# Mutations in a nanobody designed against Deinococcus glutaredoxin 2

Target, glutaredoxin 2 from Deinococcus: MTDSAAAPLPSTPLIPVFYTRASCKLCQQAEALLRAWEVPFQRVDIAGDEDLIARYGHHVPVLTLPLPGGERTLHRGPLTRSSLPALQLRLIRLRRELSSAPRQLH

Starting nanobody binder, numbered sequentially along the chain: EVQLVESGGGLVQPGGSLRLSCAASGRTLLYYMTAWFRQAPGQEREFVAGILGVSGHTLYADSVRGRFTNSRDNSKNTLYLQMNSLRAEDTAVYYCAATERSLSPSEFRPENFDYWGQGTLVTVSS

Folding the sequences together gives this model.
């Protein structure tokens, strides 16, 4: 197997997307827990975009992991301290799946 | 630090199509909020299309929705703007831009973006 010497960018780990909206108390609580547990995420406020509001507006807070086949939901709704260990284990598992390469390496 | 280079601009007739590219180097664009802006002569830069970071969710100005398609190829670290059904009012210099800041959809304005390409000219004329 040969690595491409012309690869344009280094590989970076995927981090979760945290969908939220202003004045959502459950979202604020979930965000504080994620920060306290040092779970990395990219925050996306859904306000101002009709597609995001339609998809997530009644479900925030929502945490997803973007994957080549589409976003995988990691957690939807209120986040509690009991949610975090399972969330971290799911992140570890999904990231191991990505690092195992997509299908076959020939 | 990321560097951005646009290409693909040119002269096209009304109703025609053109595809712009924005090649990035230095850093992956995956986590950047990225956008296309355009500036017609004598006008302020205006938002055209954007991508909300790692989510890949796309945003469009109302004036281009349905005619333009914004996308990102992470393996090539390149943004694309497919422009269909072009009109004379689409004539402008098109810029790609990026920022590490977390932006809401309403914050996709030129002052919130740190990195800019040099621009590529699109002229729609018969």
């Amino acid at each position: 197997m040969t690595d491409s010497a012309a690869a344009p960018l280094p590989s970076t780990p995927l981090i979760p997307v945290f969908y939220t909206r202003a004045s959502c108390k459950l979202c604020q609580q979930a965000e504080a827990l994620l920060r306290a547990w040092e779970v990395p995420f990219q925050r996306v406020d859904i306000a101002g975009d009709e597609d995001l509001i339609a998809r997530y507006g009644h479900h925030v807070p929502v945490l997803t992991l973007p994957l080549p086949g589409g976003e995988r939901t990691l957690h939807r709704g209120p986040l509690t301290r009991s949610s975090l260990p399972a969330l971290q284990l799911r992140l570890i598992r999904l990231r191991r799946e990505l690092s195992s390469a997509p299908r076959q390496l020939h | 630090e990321v560097q951005l280079v646009e290409s693909g601009g040119g002269l096209v007739q009304p109703g025609g199509s053109l595809r712009l590219s924005c090649a990035a180097s230095g850093r992956t664009l995956l986590y950047y909020m990225t956008a296309w802006f355009r500036q017609a002569p004598g006008q302020e830069r205006e938002f055209v299309a954007g991508i909300l970071g790692v989510s890949g969710h796309t945003l469009y100005a109302d004036s281009v929705r349905g005619r333009f398609t914004n996308s990102r190829d992470n393996s090539k670290n390149t943004l694309y703007l497919q422009m269909n059904s072009l009109r004379a009012e689409d004539t402008a210099v098109y810029y790609c831009a990026a920022t590490e800041r977390s932006l809401s959809p309403s914050e996709f304005r030129p002052e919130n973006f740190d990195y800019w390409g040099q621009g590529t000219l699109v002229t729609v004329s018969s």

All structures and outcomes below are model-based predictions, and none was tested experimentally.

## 1. Leu59 to His

Carrying Leu59 to His in CDR2, the binder was predicted to attach about as firmly as its parent, the starting design. Leucine had rested against Asp49 in a target loop. The binder shifted and histidine only grazed that residue, making no use of its hydrogen-bonding capacity. The parent was kept.

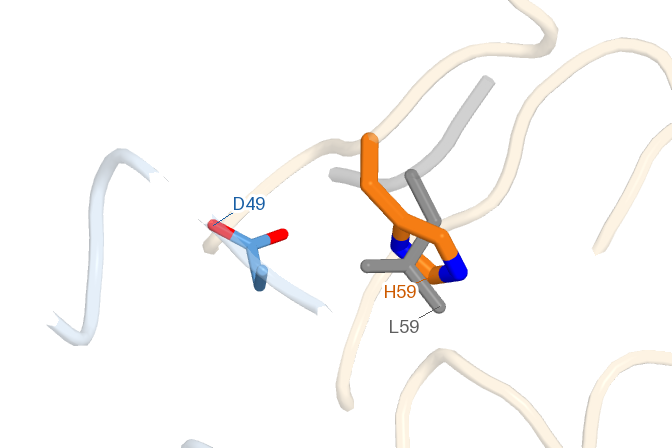
Leu59 to His near target Asp49, with the old side chain gray, the new one orange and target residues blue. Dashes in these pictures mark polar contacts in a single prediction; the text counts only contacts that most of the models share.

## 2. Ser55 to Ile

The modelled outcome of Ser55 to Ile in CDR2 was a greatly destabilized complex. Serine had lain against Val17 on a target strand, whereas the mutant could not be placed reliably. Although isoleucine suits valine chemically, its branched bulk may not have fitted. The mutation was discarded.

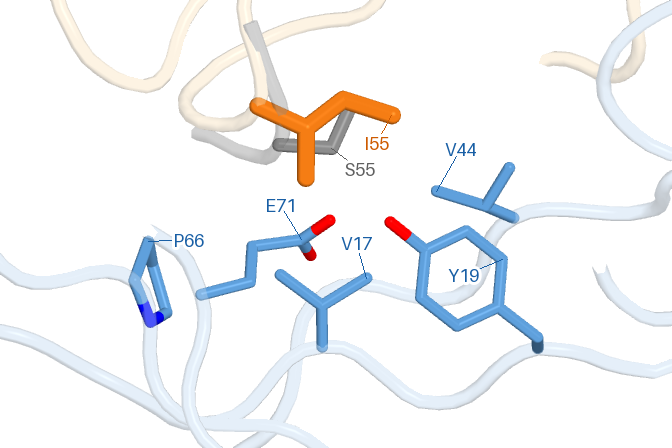
Ser55 to Ile with target Val17, Tyr19, Val44, Pro66 and Glu71.

## 3. Met33 to Phe

Met33 to Phe in CDR1 improved predicted affinity. Both side chains contacted Gln42 on a target strand, so the gain involved no new partner. A flat, rigid ring may have covered the glutamine better than flexible methionine. This variant became the parent.

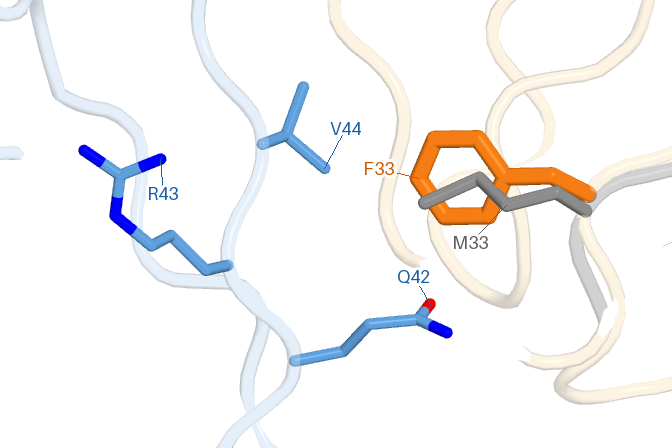
Met33 to Phe with target Gln42, Arg43 and Val44.

## 4. His57 to Tyr

His57 to Tyr in CDR2 made little difference to computed binding. Like histidine, tyrosine hydrogen-bonded to target Asp49 and lay against both it and Leu52, in a target helix. An added contact with target Arg55 brought no evident benefit, and the parent was retained.

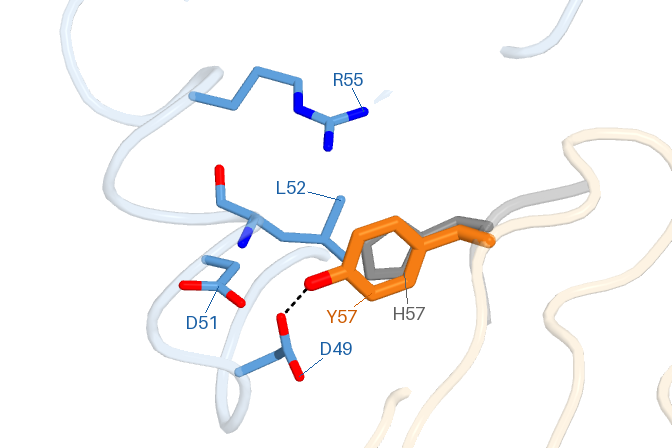
His57 to Tyr with target Asp49, Asp51, Leu52 and Arg55.

## 5. His57 to Arg

Applied to the same parent, His57 to Arg was predicted to be detrimental to binding. Arginine still touched target Leu52 but exchanged Asp49 for hydrogen bonds to target Tyr19 and Tyr56 and a salt bridge with Glu71. It also approached the positively charged target Arg55. Repulsion and the loss of Asp49 plausibly outweighed the new bonds, and the mutation was dropped.

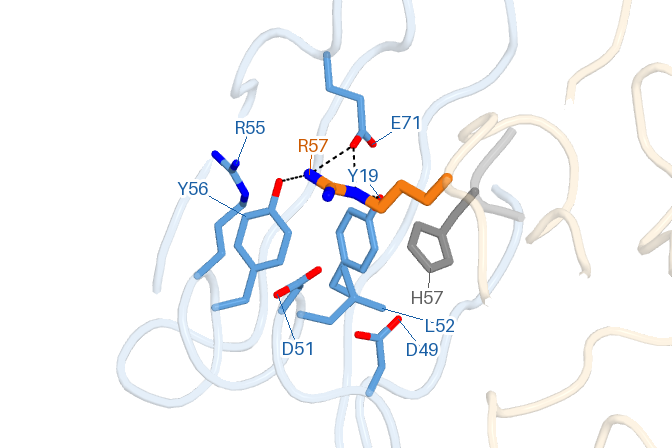
His57 to Arg with target Tyr19, Asp49, Leu52, Arg55, Tyr56 and Glu71.

## 6. Leu59 to Tyr

Against the parent, Leu59 to Tyr lost heavily on predicted binding. Leucine had contacted target Asp49, but the mutant yielded no dependable binding arrangement. The long phenolic side chain may have been too large for this position. The parent stood.

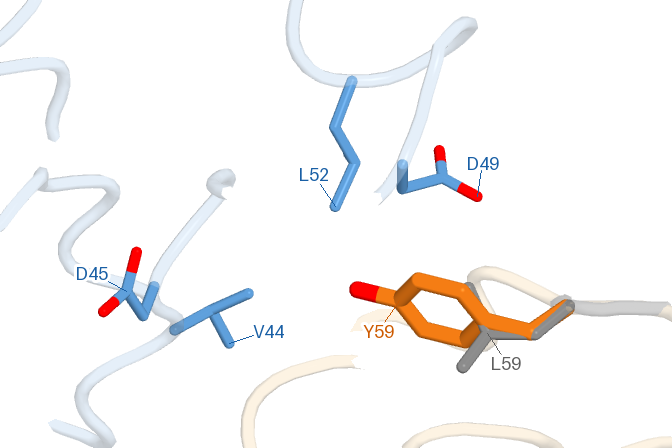
Leu59 to Tyr, laid onto the parent's pose, with target Val44, Asp45, Asp49 and Leu52.

## 7. Ser102 to Arg

With Ser102 to Arg in CDR3, the binder was expected to attach far less firmly. Serine had hydrogen-bonded to the backbone of Arg43 on a target strand. Arginine held no consistent contact and the binder moved, possibly because a positive charge was unwelcome near Arg43. The mutation was rejected.

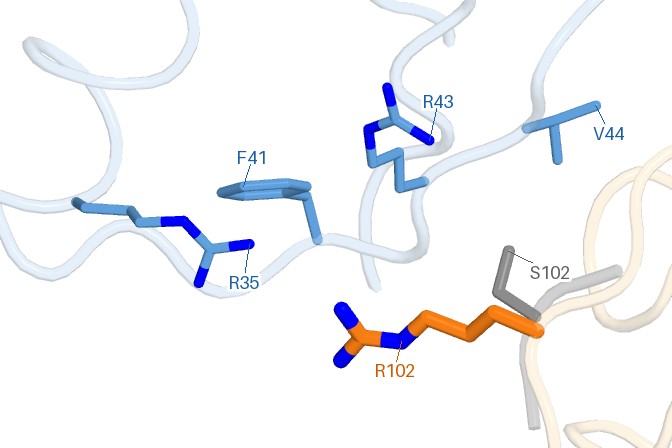
Ser102 to Arg with target Arg35, Phe41, Arg43 and Val44.

## 8. Leu59 to His

Leu59 to His, now made alongside binder Phe33, stabilized the modelled complex. Histidine preserved leucine's contact with target Asp49 and added a hydrogen bond to it, which a hydrocarbon side chain cannot form. The contrast with round 1 suggested that Phe33 favored a position in which this bond could form. This variant became the parent.

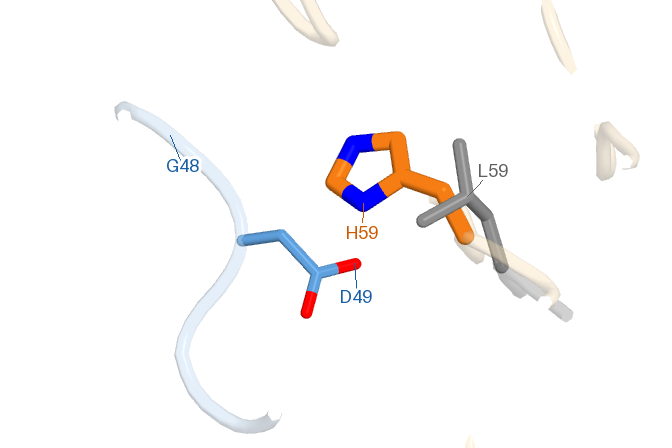
Leu59 to His with target Gly48 and Asp49.

## 9. Gly53 to Leu

Gly53 to Leu in CDR2 sharply weakened predicted affinity. Glycine had made only marginal contact with target Gln42, and the mutant had no trustworthy placement. Leucine may have crowded the interface or disturbed a loop conformation that depended on glycine. It was not carried forward.

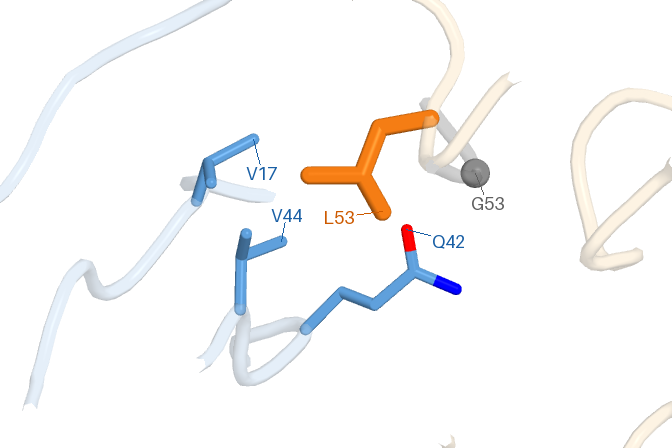
Gly53 to Leu, laid onto the parent's pose, with target Val17, Gln42 and Val44.

## 10. His57 to Arg

His57 to Arg, repeated with binder His59 present, made the binder attach less well in the model. The binder shifted, and arginine again abandoned target Asp49, bonding to Tyr19, Tyr56 and Glu71 while lying near Arg55. As in round 5, the salt bridge apparently did not repay the lost hydrogen bond and the like-charge approach. The parent was kept.

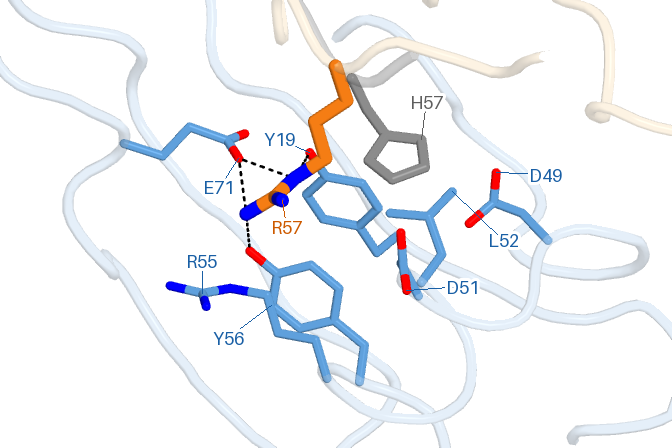
His57 to Arg with target Tyr19, Asp49, Leu52, Arg55, Tyr56 and Glu71.

## 11. His57 to Tyr

Applied to the parent carrying Phe33 and His59, His57 to Tyr was predicted to benefit binding. Tyrosine kept histidine's hydrogen bond to target Asp49 and its contacts with Asp49 and Leu52. The binder shifted, however, so that Ser104 in CDR3 met target Ala47 and binder Ser106 formed a backbone-to-backbone hydrogen bond with it. These indirect gains may explain the difference from round 4. This variant became the parent.

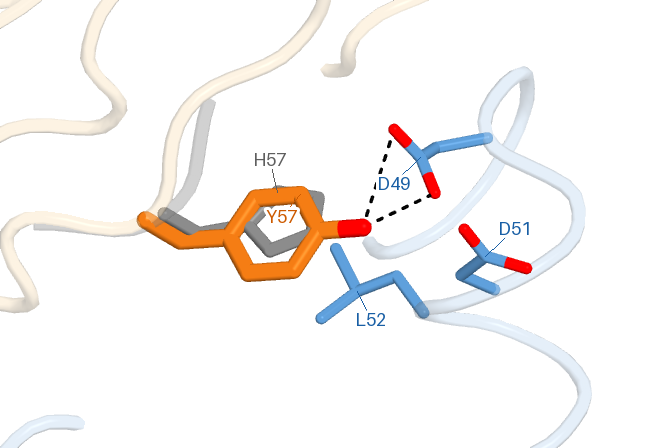
His57 to Tyr with target Asp49, Asp51 and Leu52.

## 12. Thr58 to Ala

Against the new parent, Thr58 to Ala in CDR2 roughly tied on predicted binding. Both residues only brushed target Asp49, suggesting that the threonine hydroxyl contributed little to the interface. Threonine was retained.

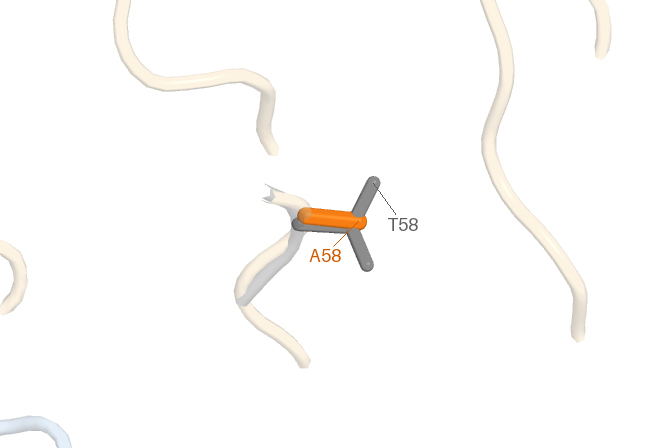
Thr58 to Ala, with no target residue close enough to be drawn.

## 13. Phe33 to Tyr

Carrying Phe33 to Tyr, the binder was predicted to attach much less firmly. Phenylalanine had lain against target Gln42, but the added hydroxyl left the complex without a reliable model. That group may have lacked room or a hydrogen-bonding partner at a site that accepted nonpolar methionine and phenylalanine. The parent stood.

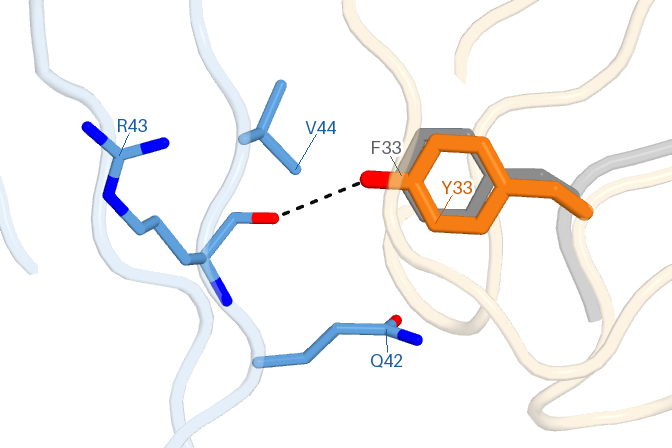
Phe33 to Tyr with target Gln42, Arg43 and Val44.

## 14. Leu30 to Val

Leu30 to Val in CDR1 left the computed stability of the complex essentially unchanged. Both side chains touched Leu14 in a target loop, so this hydrophobic contact appeared to tolerate a shorter residue. The mutation was not adopted.

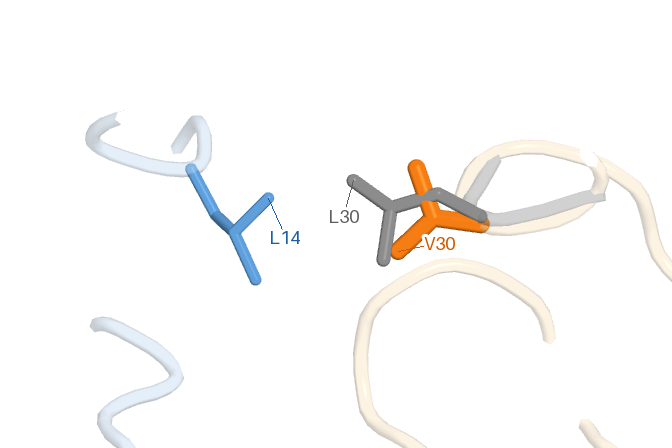
Leu30 to Val with target Leu14.

## 15. Gly26 to Tyr

Gly26 to Tyr in CDR1 left predicted affinity much as it was. Neither residue made a lasting contact with the target, so the ring presumably had no surface to engage. The parent was retained.

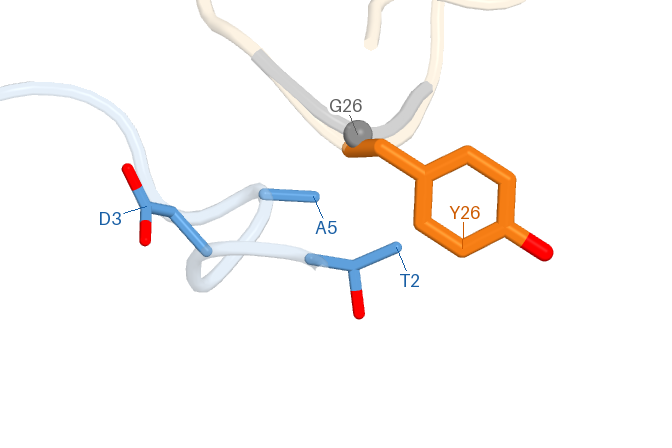
Gly26 to Tyr, with the old binder laid onto the new pose, near target Thr2, Asp3 and Ala5.

## 16. Ser102 to Glu

With Ser102 to Glu, modelled binding was about the same. Glutamate preserved the hydrogen bond to the backbone of target Arg43 and added contacts with Gln42 and Arg43. Its tolerance suggested that arginine's charge, more than length alone, had mattered in round 7, although the parents differed. Serine was kept.

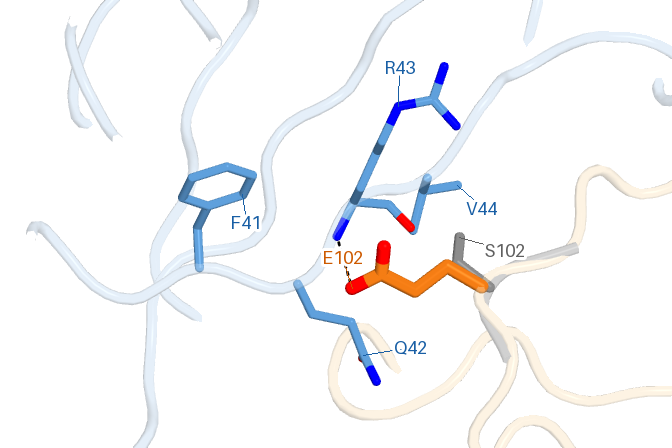
Ser102 to Glu with target Phe41, Gln42, Arg43 and Val44.

## 17. Ser106 to Asn

Ser106 to Asn in CDR3 was predicted to be roughly neutral for binding. The hydrogen bond to target Ala47 persisted, probably because it joined two backbones and required neither side chain. The parent was unchanged.

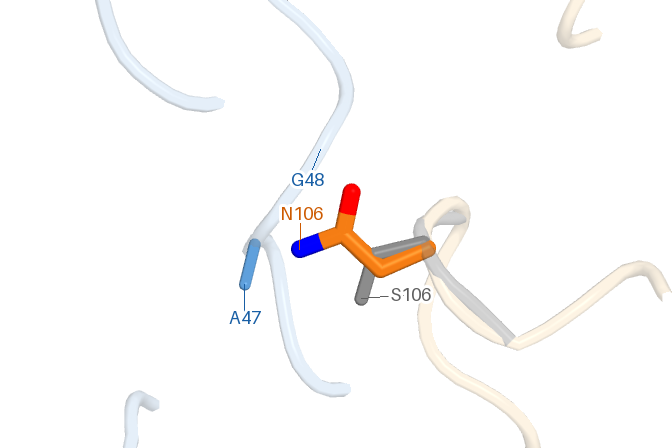
Ser106 to Asn with target Ala47 and Gly48.

## Final design and target preferences

The best design was that of round 11, combining Met33 to Phe, Leu59 to His and His57 to Tyr. It had a confidently modelled interface and was predicted to bind far better than the starting design.

Final binder: EVQLVESGGGLVQPGGSLRLSCAASGRTLLYYFTAWFRQAPGQEREFVAGILGVSGYTHYADSVRGRFTNSRDNSKNTLYLQMNSLRAEDTAVYYCAATERSLSPSEFRPENFDYWGQGTLVTVSS

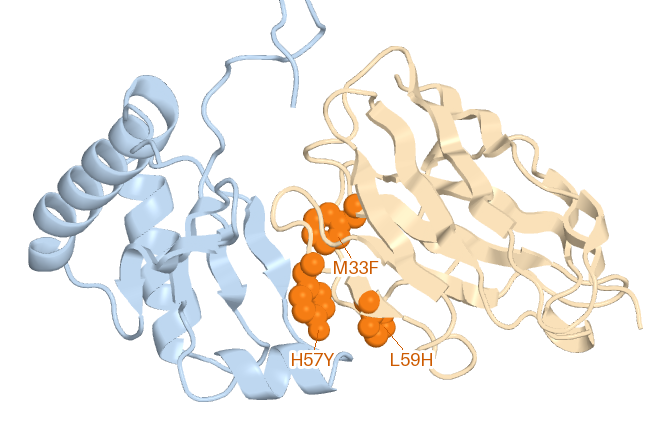
The final complex, with the target pale blue, the binder pale orange and side chains differing from the start as orange spheres.

At target Gln42, the predictions favored a nonpolar aromatic ring, binder Phe33, alongside backbone hydrogen bonds from binder Tyr31 and Val54. At target Asp49, they favored hydrogen-bonding rings, binder Tyr57 and His59, with Tyr57 also covering target Leu52. Both helped only after other mutations were in place, so a neutral result could merit retesting on a new parent.

CDR3 completed the interface. Binder position 102 accepted serine or glutamate bonded to the target Arg43 backbone, while binder residues 104 to 106 followed the target loop from Asp45 to Asp49. Binder position 30 accepted either leucine or valine against target Leu14, and the mutations tried at 26, 58 and 106 mattered little.

The predictions favored keeping binder Gly53 and Ser55 small, and avoiding tyrosine at binder positions 33 and 59 and arginine at 57 and 102, near the target's own arginines.